# Designing a minibinder against a PTS EIIB type-3 domain

The binder covers a mixed surface on its target, the PTS EIIB type-3 domain-containing protein from Levilactobacillus koreensis. A helix and a strand each offer a leucine, making a hydrophobic patch bordered by a histidine, a tyrosine, a glutamate and accessible backbone groups. All structures here, and the effects of every sequence change, are computed rather than measured.

Target sequence: MTRDKLRRLHQRAHPMNFTDWLPADGKDVLTGKHILIVAWQQTQTLNQALRSFGASPTIVNNHEKSIPWITQQATGQQTDLTFLMSEGLSHAVLVTLTKEQINSRPDIRLVYHQSPADIVNQAYQYFKDLERQQIT

Starting binder, 69 residues: SNEPVISMDEMKRIAEEEFRRAGVDVREALRYIEAYIRGVKRRTGRDALTAEEVETARPMIPLVIRQLQ

Computed backbone of the complex, before any changes:
């Protein structure tokens, strides 16, 4: 039995559990949030984890969607947070986003983290910080 | 031309100086540039950046500065 076959069997027998990735209010903070992630490769674990906390992730790579589409989604009212993953970031994405749009929008962020848990935590921290700004 | 124009270490030194001048956490800020460089190295096997790759990294510096302020 190859390592790949054994790995696939193990994954089917042990469902992913994301509960320990965030504090107890993780679902309260992320529920209903629309998160665009511009990555070089899709990651099913990141998608599954964000959905488990009630978020609505859209994970795209530079080659699946046009640059104007990415720009429109990142600056539109439908998206609450956009992550641009530094490792796979293309010149075309950065050139197309104007300096004014990027510099004036705290909801468009670079991430260097590669672990899905770290990225989920970055999203949680972003929205948690927004909650603190809303306190009188 | 696709010929390399600076080393990855030189790109990091340039970014480090800009981050220090801006007064942000330099170690944290450099992680963003290092991630980009790591991606280029993985795809190309090079330890140096072409002009286009440098121009991709250049606008990342002010973005990182804004995020960490």
């Amino acid at each position: 039995m190859t390592r790949d076959k054994l790995r696939r069997l193990h994954q089917r027998a042990h469902p992913m559990n994301f509960t320990d990735w965030l504090p107890a209010d993780g679902k309260d903070v992320l529920t209903g949030k629309h998160i665009l992630i511009v990555a070089w490769q899709q990651t099913q674990t990141l998608n599954q984890a964000l959905r488990s906390f009630g978020a609505s992730p859209t994970i795209v790579n530079n080659h699946e969607k046009s640059i104007p589409w990415i720009t429109q989604q990142a600056t539109g009212q439908q998206t609450d947070l956009t992550f641009l993953m530094s490792e796979g970031l293309s010149h075309a994405v950065l050139v197309t986003l104007t300096k004014e749009q990027i510099n004036s929008r705290p909801d468009i962020r670079l991430v260097y983290h590669q672990s899905p848990a770290d990225i989920v935590n970055q999203a949680y921290q972003y929205f948690k910080d927004l909650e603190r700004q809303q306190i009188t | 031309s696709n010929e390399p124009v600076i080393s990855m270490d030189e790109m990091k030194r340039i970014a480090e100086e800009e981050f220090r001048r801006a007064g942000v956490d330099v170690r944290e800020a450099l992680r963003y540039i290092e991630a980009y460089i790591r991606g280029v190295k993985r795809r190309t096997g090079r330890d140096a950046l072409t002009a286009e790759e440098v121009e991709t990294a250049r606008p990342m510096i002010p973005l990182v500065i804004r995020q960490l302020q």

The binder starts with two helices at the interface. On its helix 2, E28, R31, Y32 and A35 gather around target Y112, while R42 and R43 reach target E87. On its helix 3, E52 and T56 meet target H91, M60 and L63 rest against target L110, and R66 and Q67 hydrogen-bond to the target's backbone. Each mutant is made from, and compared with, the best design so far, called the working design.

1. For the E52A+V64I mutant, the predicted strength of binding shrinks. On binder helix 3, E52 lies against target H91, whereas A52 hydrogen-bonds to it through the binder's backbone. Binder I64 settles on target L110, which the shorter valine only grazes. These contacts do not explain the loss, and the starting binder remains the working design.

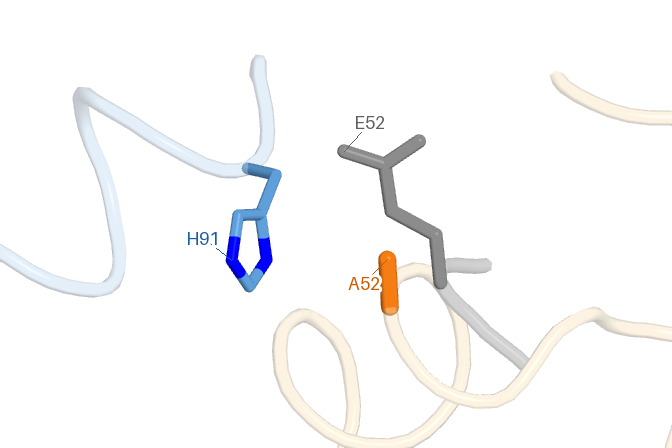
Binder substitution E52A beside target H91, with the old side chain gray, the new one orange and the target blue. These views use one predicted model apiece and draw its polar contacts as dashes; some don't hold up in repeat predictions, and the text doesn't count them.

2. In comparison to the working design, the binder carrying E52A+L63I+V64I shows a gain in predicted affinity. Binder A52 only brushes target H91, I64 meets target L110, and I63 keeps the leucine's contact with target L110 while adding target I102. Only L63I separates this from mutant 1, so it earns the credit in this background. Isoleucine branches closer to the backbone than leucine, a shape that may fit better here. All three substitutions are carried forward.

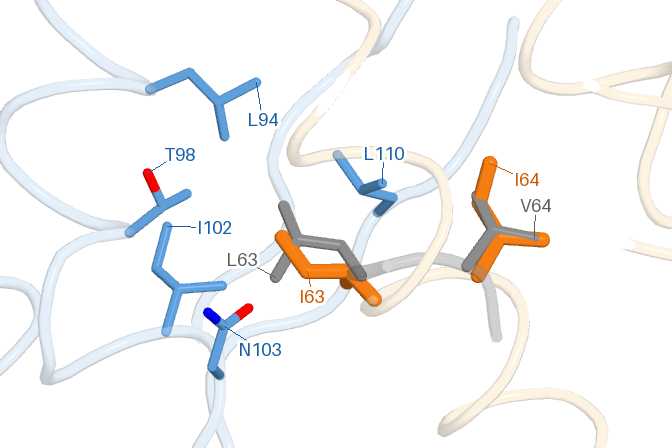
Binder L63I+V64I with target L94, T98, I102, N103 and L110.

3. Following A35L+Y36F, the complex shows severely impaired predicted binding, and the binder cannot be placed reliably. In the working design, A35 on helix 2 sits against target E87 and Y112, and binder Y36 skims target S86, E87 and L89. Leucine may crowd a small space, or the tyrosine hydroxyl may be missed. Neither substitution is kept.

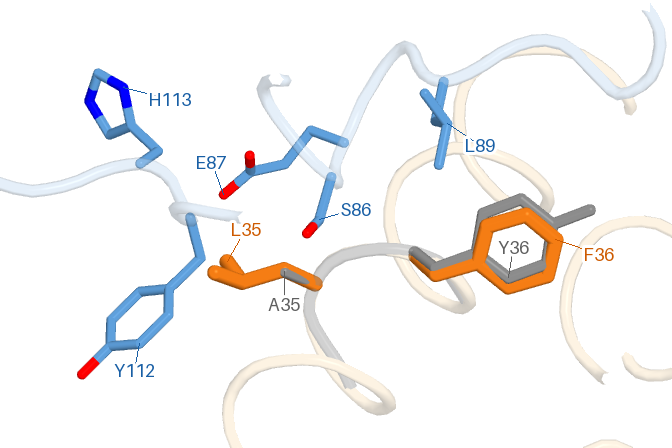
Binder A35L+Y36F, laid onto the earlier pose, near target S86, E87, L89 and Y112.

4. Modelling suggests that R42K+Q67R greatly loosens binding, leaving no dependable pose. Binder R42 has no consistent partner in this working design, but Q67 lies along target R109 and L110 and hydrogen-bonds to the latter's backbone. An arginine there would bring positive charge close to target R109, a plausible source of trouble. The pair is discarded.

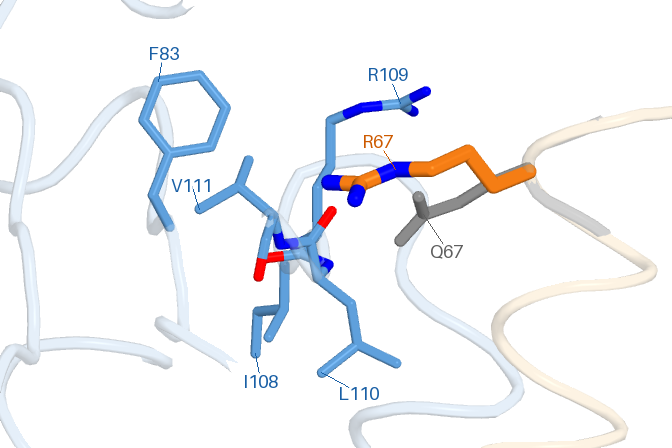
Binder Q67R, laid onto the earlier pose, near target I108, R109, L110 and V111.

5. If Y32F+Q67W is engineered into this binder, the target is expected to find it a far looser partner. Binder Y32 normally spans target L110, V111 and Y112, and Q67 bonds to the target backbone alongside. The mutant strips a hydroxyl from one and replaces the other's slim amide with a bulky ring. Either could explain its uncertain placement, and the working design stands.

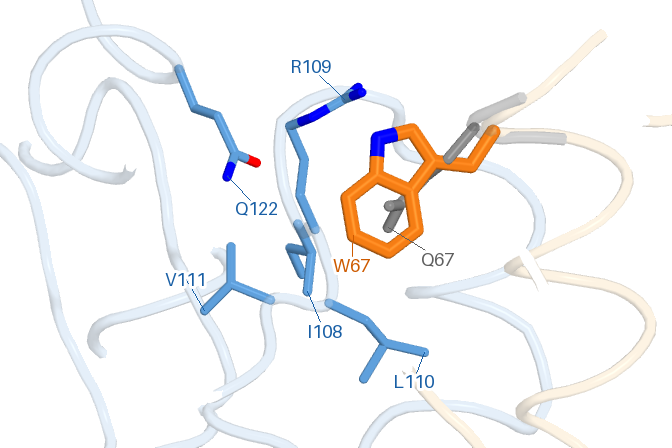
Binder Q67W, laid onto the earlier pose, near target R109, L110 and Q122.

6. For the R43S+A52V mutant, the predicted strength of binding grows. Binder S43 gives up the arginine's contact with target W40 and its hydrogen bond to the backbone of target E87, and binder R66 loses a bond to the backbone of target I102. However, binder V52 now rests on target H91, which alanine hardly reaches. That added packing may outweigh the losses, although neither substitution is tested alone. This becomes the working design.

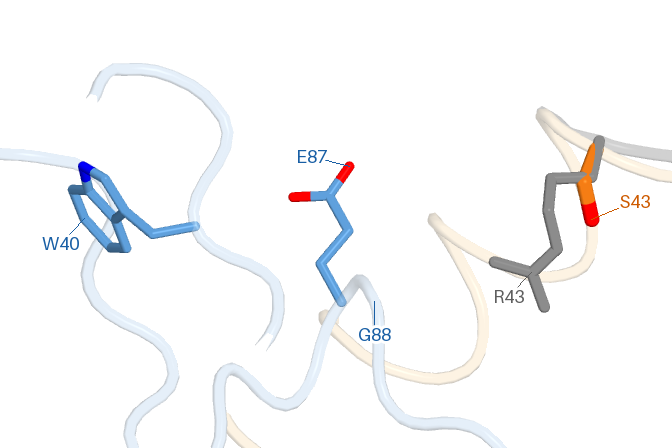
Binder R43S with target W40, E87 and G88.

7. Compared with the working design, the binder carrying Y36R+I63K+R66K shows a large loss of predicted affinity and has no reliable pose. Beforehand, binder Y36 skims the loop around target E87, I63 touches target N103 and L110, and R66 bonds to the backbone of target N103. Putting lysine's charge against a target leucine is probably costly, but the blame cannot be divided. All three are dropped.

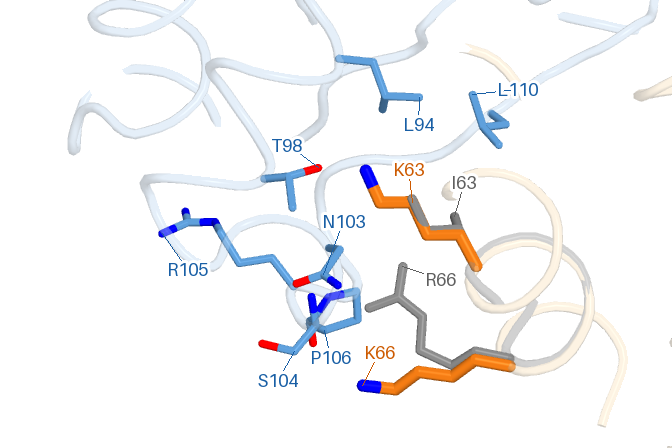
Binder I63K+R66K, laid onto the earlier pose, near target L94, N103, R105 and L110.

8. Following A35K+Y36H+R42Y, computed binding is badly impaired, and the binder's position becomes uncertain. On helix 2, a long lysine replaces the alanine against target Y112, histidine replaces the tyrosine near target L89, and an uncharged ring replaces the arginine that forms a salt bridge with target E87. Crowding and lost charge pairing are both possible causes. None is retained.

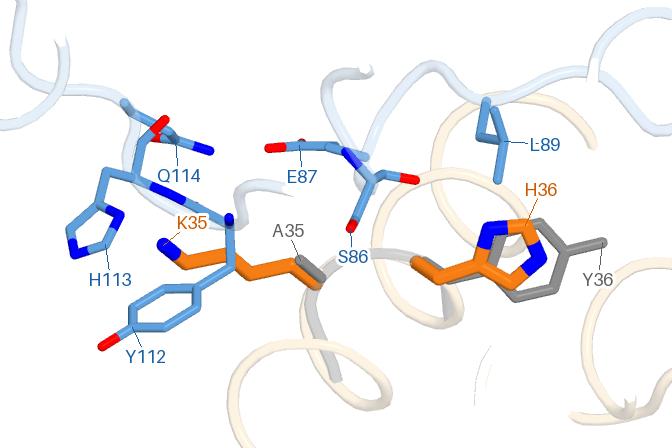
Binder A35K+Y36H, laid onto the earlier pose, near target E87, L89 and Y112.

9. The modelled complex suggests that R42N+V52T greatly loosens binding. Binder T52 still lies on target H91, but the short, neutral N42 loses both the packing and the salt bridge with target E87. Helix 3 contacts also shift: binder T56 and M60 pick up target L94, M60 leaves target L89, and P59 trades target L94 for T98. The missing charge pair is a likely contributor, though threonine's polarity may also matter. The working design stays.

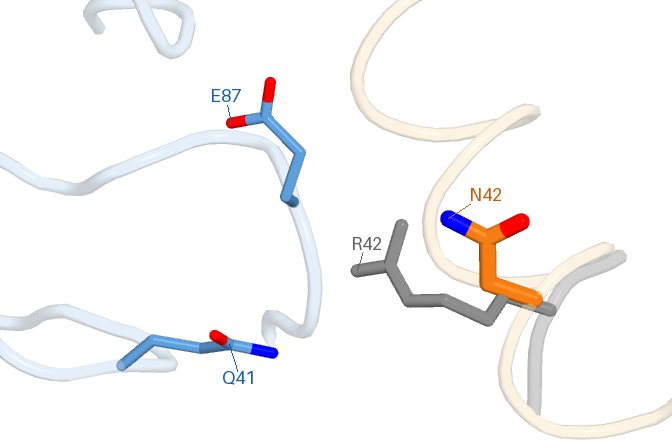
Binder R42N with target Q41 and E87.

10. With Y36I+G39D built in, the binder is predicted to be a much looser partner, with no trustworthy placement. Binder Y36 and G39 on helix 2 both lightly touch target E87. Glycine has no side chain, so aspartate adds bulk as well as negative charge next to that glutamate, and may be repelled. Both substitutions are set aside.

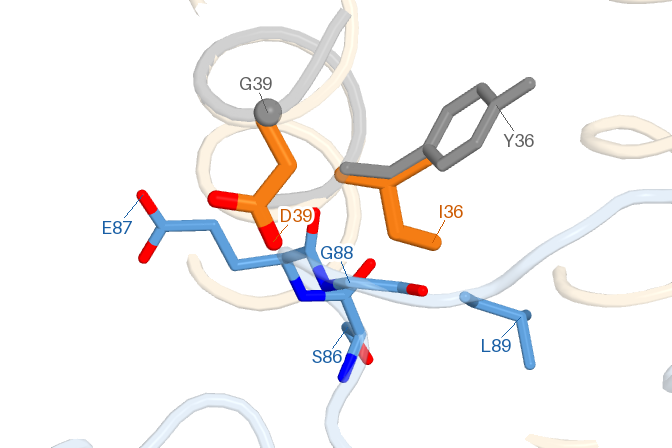
Binder Y36I+G39D, laid onto the earlier pose, near target S86, E87, G88 and L89.

11. For the Y36H+R38Q mutant, predicted binding strength shrinks sharply, and no pose is convincing. In the working design, R38 on helix 2 leans on target E87 and forms a salt bridge that neutral glutamine cannot reproduce. Binder Y36, at the edge of the same target loop, becomes smaller and more polar too, so the cause remains open. Neither is adopted.

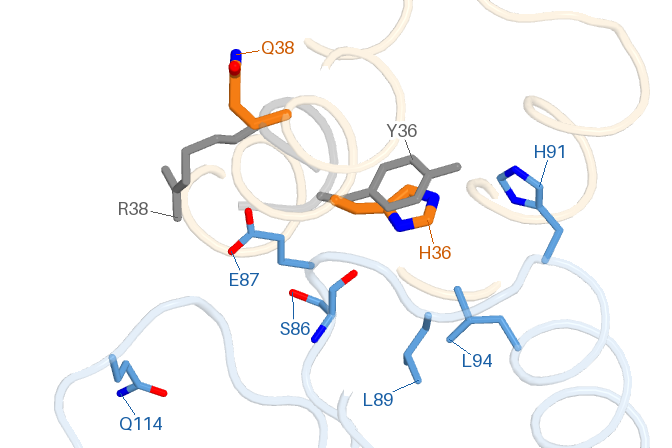
Binder Y36H+R38Q with target S86, E87, L89 and H91.

12. In comparison to the working design, the binder carrying Y36I+G39N shows a steep loss of predicted affinity and cannot be positioned with confidence. This repeats mutant 10 with a neutral side chain beside target E87, so charge repulsion alone cannot account for both results. Binder position 39 may lack room for a side chain, or the shared Y36I may be responsible. The pair is rejected.

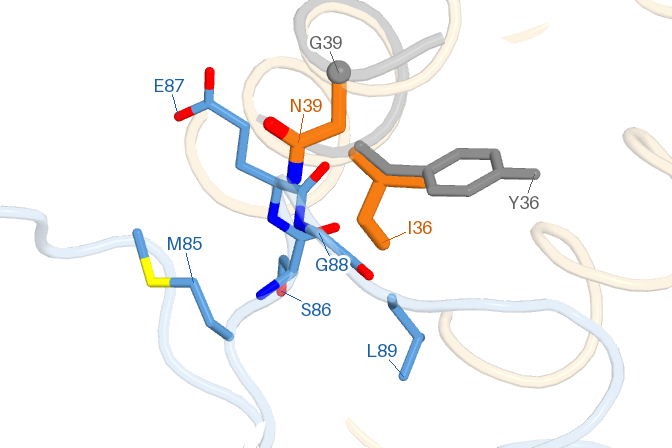
Binder Y36I+G39N, laid onto the earlier pose, near target S86, E87, G88 and L89.

13. Following R38I+I63L+Q67E, the complex shows greatly impaired predicted binding and no settled arrangement. The binder gives up the arginine at 38 that pairs with target E87 and reverses the favorable L63I beside target L110. Its Q67, which bonds to the backbone of target L110, becomes a glutamate that lacks the amide's hydrogen-bond donor. Each could hurt, and none is carried forward.

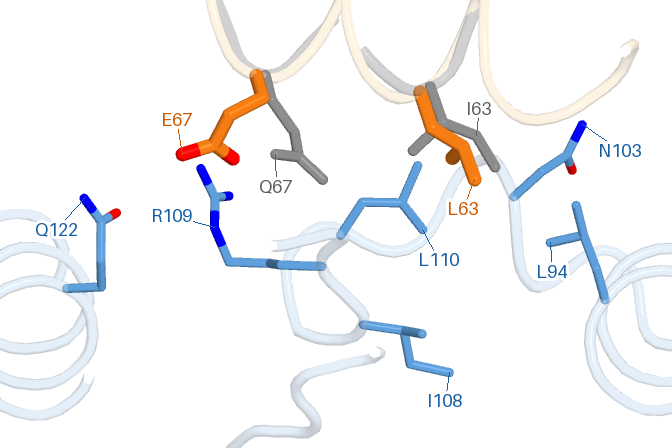
Binder I63L+Q67E, laid onto the earlier pose, near target N103, R109 and L110.

14. The modelled complex suggests that S43R+P59Y tightens binding. On helix 3, binder P59 touches only target L94, whereas Y59 spreads across target L94, V95 and T98. The restored binder R43 again bonds to the backbone of target E87, although binder R38 loses its salt bridge there and R42 its packing. Binder E55 now rests on and hydrogen-bonds to target H91, as binder T56 loses its bond. Wider coverage of the target helix plausibly helps, but the arginine may share the credit. Both enter the working design.

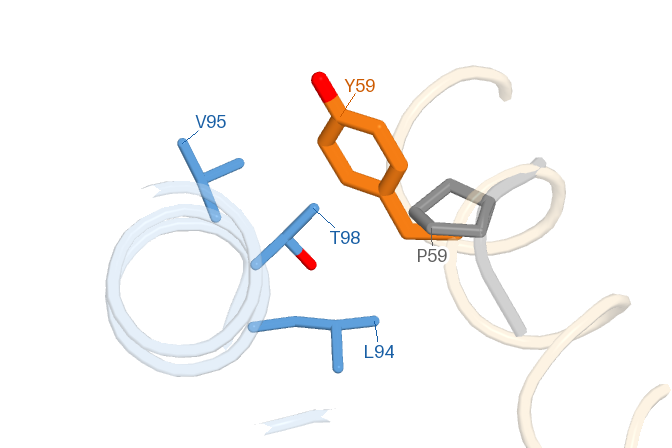
Binder P59Y with target L94, V95 and T98.

15. If T56D+I63W is introduced, the target is expected to find the binder a looser partner. Binder D56 adds a hydrogen bond to target H91 and contact with target L94. Binder W63 reaches beyond target L110 to L84, L94, N103 and I108, bonding to the backbone of the last. Meanwhile, binder Y36 leaves target L89, and E55 leaves target H91. Local gains may come at the expense of the overall fit, and the working design is unchanged.

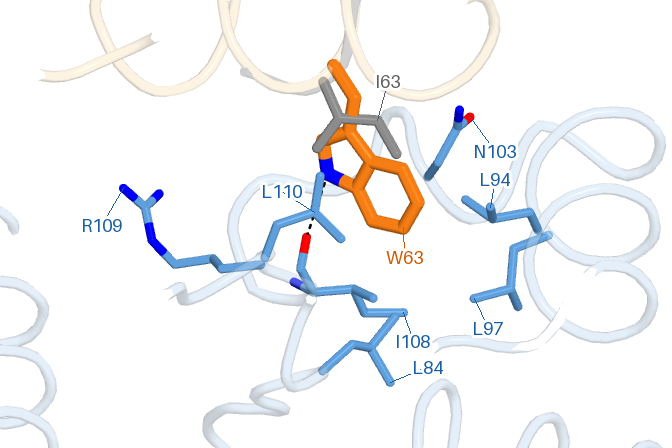
Binder I63W with target L84, L94, N103, I108 and L110.

16. For the R38L+I63V mutant, computed binding strength falls a long way. Binder R38 has no stable contact at this stage, and L38 merely grazes target E87. Binder V63 keeps target L110 and adds target T98, while T56 gains target L94. Binder Y36 loses target L89, and E55 loses its hydrogen bond to target H91. These modest shifts do not explain so large a drop. Neither substitution stays.

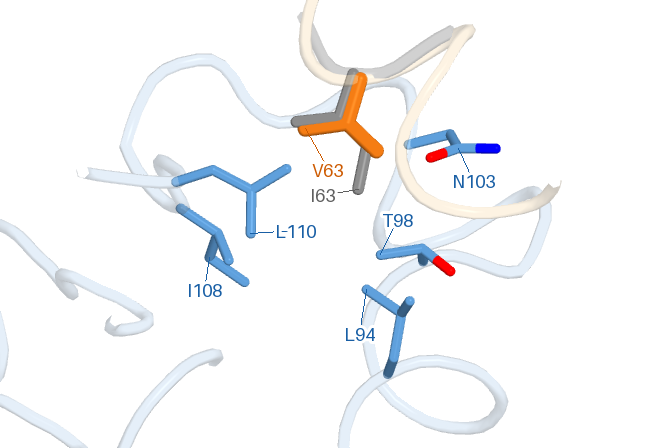
Binder I63V with target L94, T98, N103 and L110.

17. Against the working design, the binder carrying R31I+M60F shows a major loss of predicted affinity, with no credible pose. Binder R31 lies on target Y112 and makes a hydrogen bond that isoleucine's side chain cannot. Binder M60 nestles against target L89 and L110, where a rigid ring may fit less easily than flexible methionine. Both original residues remain.

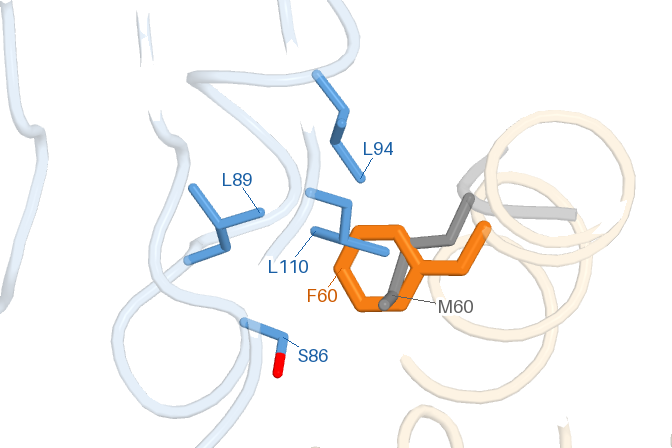
Binder M60F with target S86, L89, L94 and L110.

18. Following R38T+T56N, predicted binding is heavily impaired, and the binder's placement is unresolved. Binder T56 sits against target H91, and asparagine would offer that ring a more polar surface. Binder R38 has no lasting contact to lose, though its charge could matter at a distance. The contacts give no firm explanation, and the mutant is dropped.

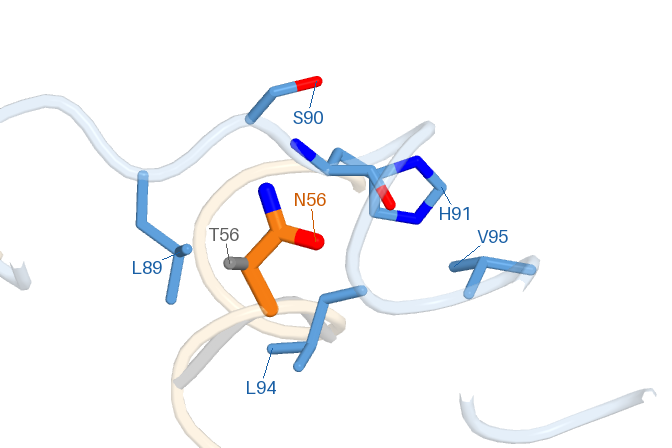
Binder T56N, laid onto the earlier pose, near target L89, H91 and L94.

19. The modelled complex suggests that A35V+R42G loosens binding greatly. Binder V35 keeps target Y112 and adds target S86 and E87, but G42 forfeits the salt bridge to target E87, and binder Y36 loses target L89. The lost bridge echoes mutant 9, although glycine and valine may also weaken helix 2, since both favor helices less than the residues they replace. Neither is kept.

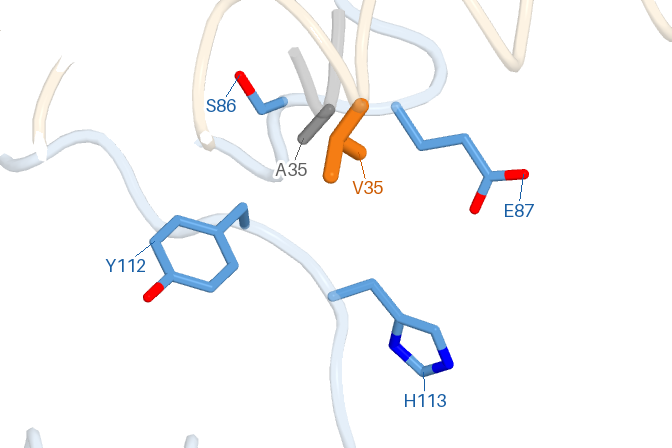
Binder A35V with target S86, E87, Y112 and H113.

The best design overall is mutant 14, which differs from the start by E52V+P59Y+L63I+V64I. It is predicted to bind far better than the starting binder, and its interface is modelled with confidence.

Final binder: SNEPVISMDEMKRIAEEEFRRAGVDVREALRYIEAYIRGVKRRTGRDALTAVEVETARYMIPIIIRQLQ

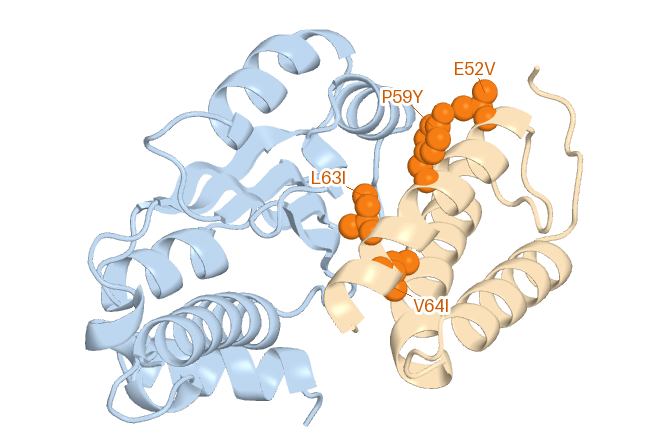
The whole final complex, with the target pale blue, the binder pale orange and the side chains that differ from the start as orange spheres.

On binder helix 3, the predictions favor well-fitted, largely nonpolar side chains: V52 and T56 against target H91, a tyrosine at 59 across target L94, V95 and T98, and M60, I63 and I64 around target L110. Isoleucine over leucine at 63 is the best-isolated gain. Polar groups frame this patch, with binder E55 bonding to target H91, R66 to the backbone of target N103, R105 and I108, and Q67 to the backbone of target L110.

On binder helix 2, they favor keeping E28, R31, Y32 and a small A35 around target Y112, Y36 against target L89, and glycine at 39. Arginines suit the acidic loop, where binder R42 pairs with the side chain of target E87 and binder R43 bonds to its backbone.

The warnings are less certain, because they come from combined substitutions. The predictions argue against removing binder R42, replacing Y36 or Q67, enlarging A35 or G39, or putting a charged, much larger or smaller side chain at 63. They also caution against adding contacts for their own sake, since a side chain that touches more of this target can still belong to a weaker predicted binder.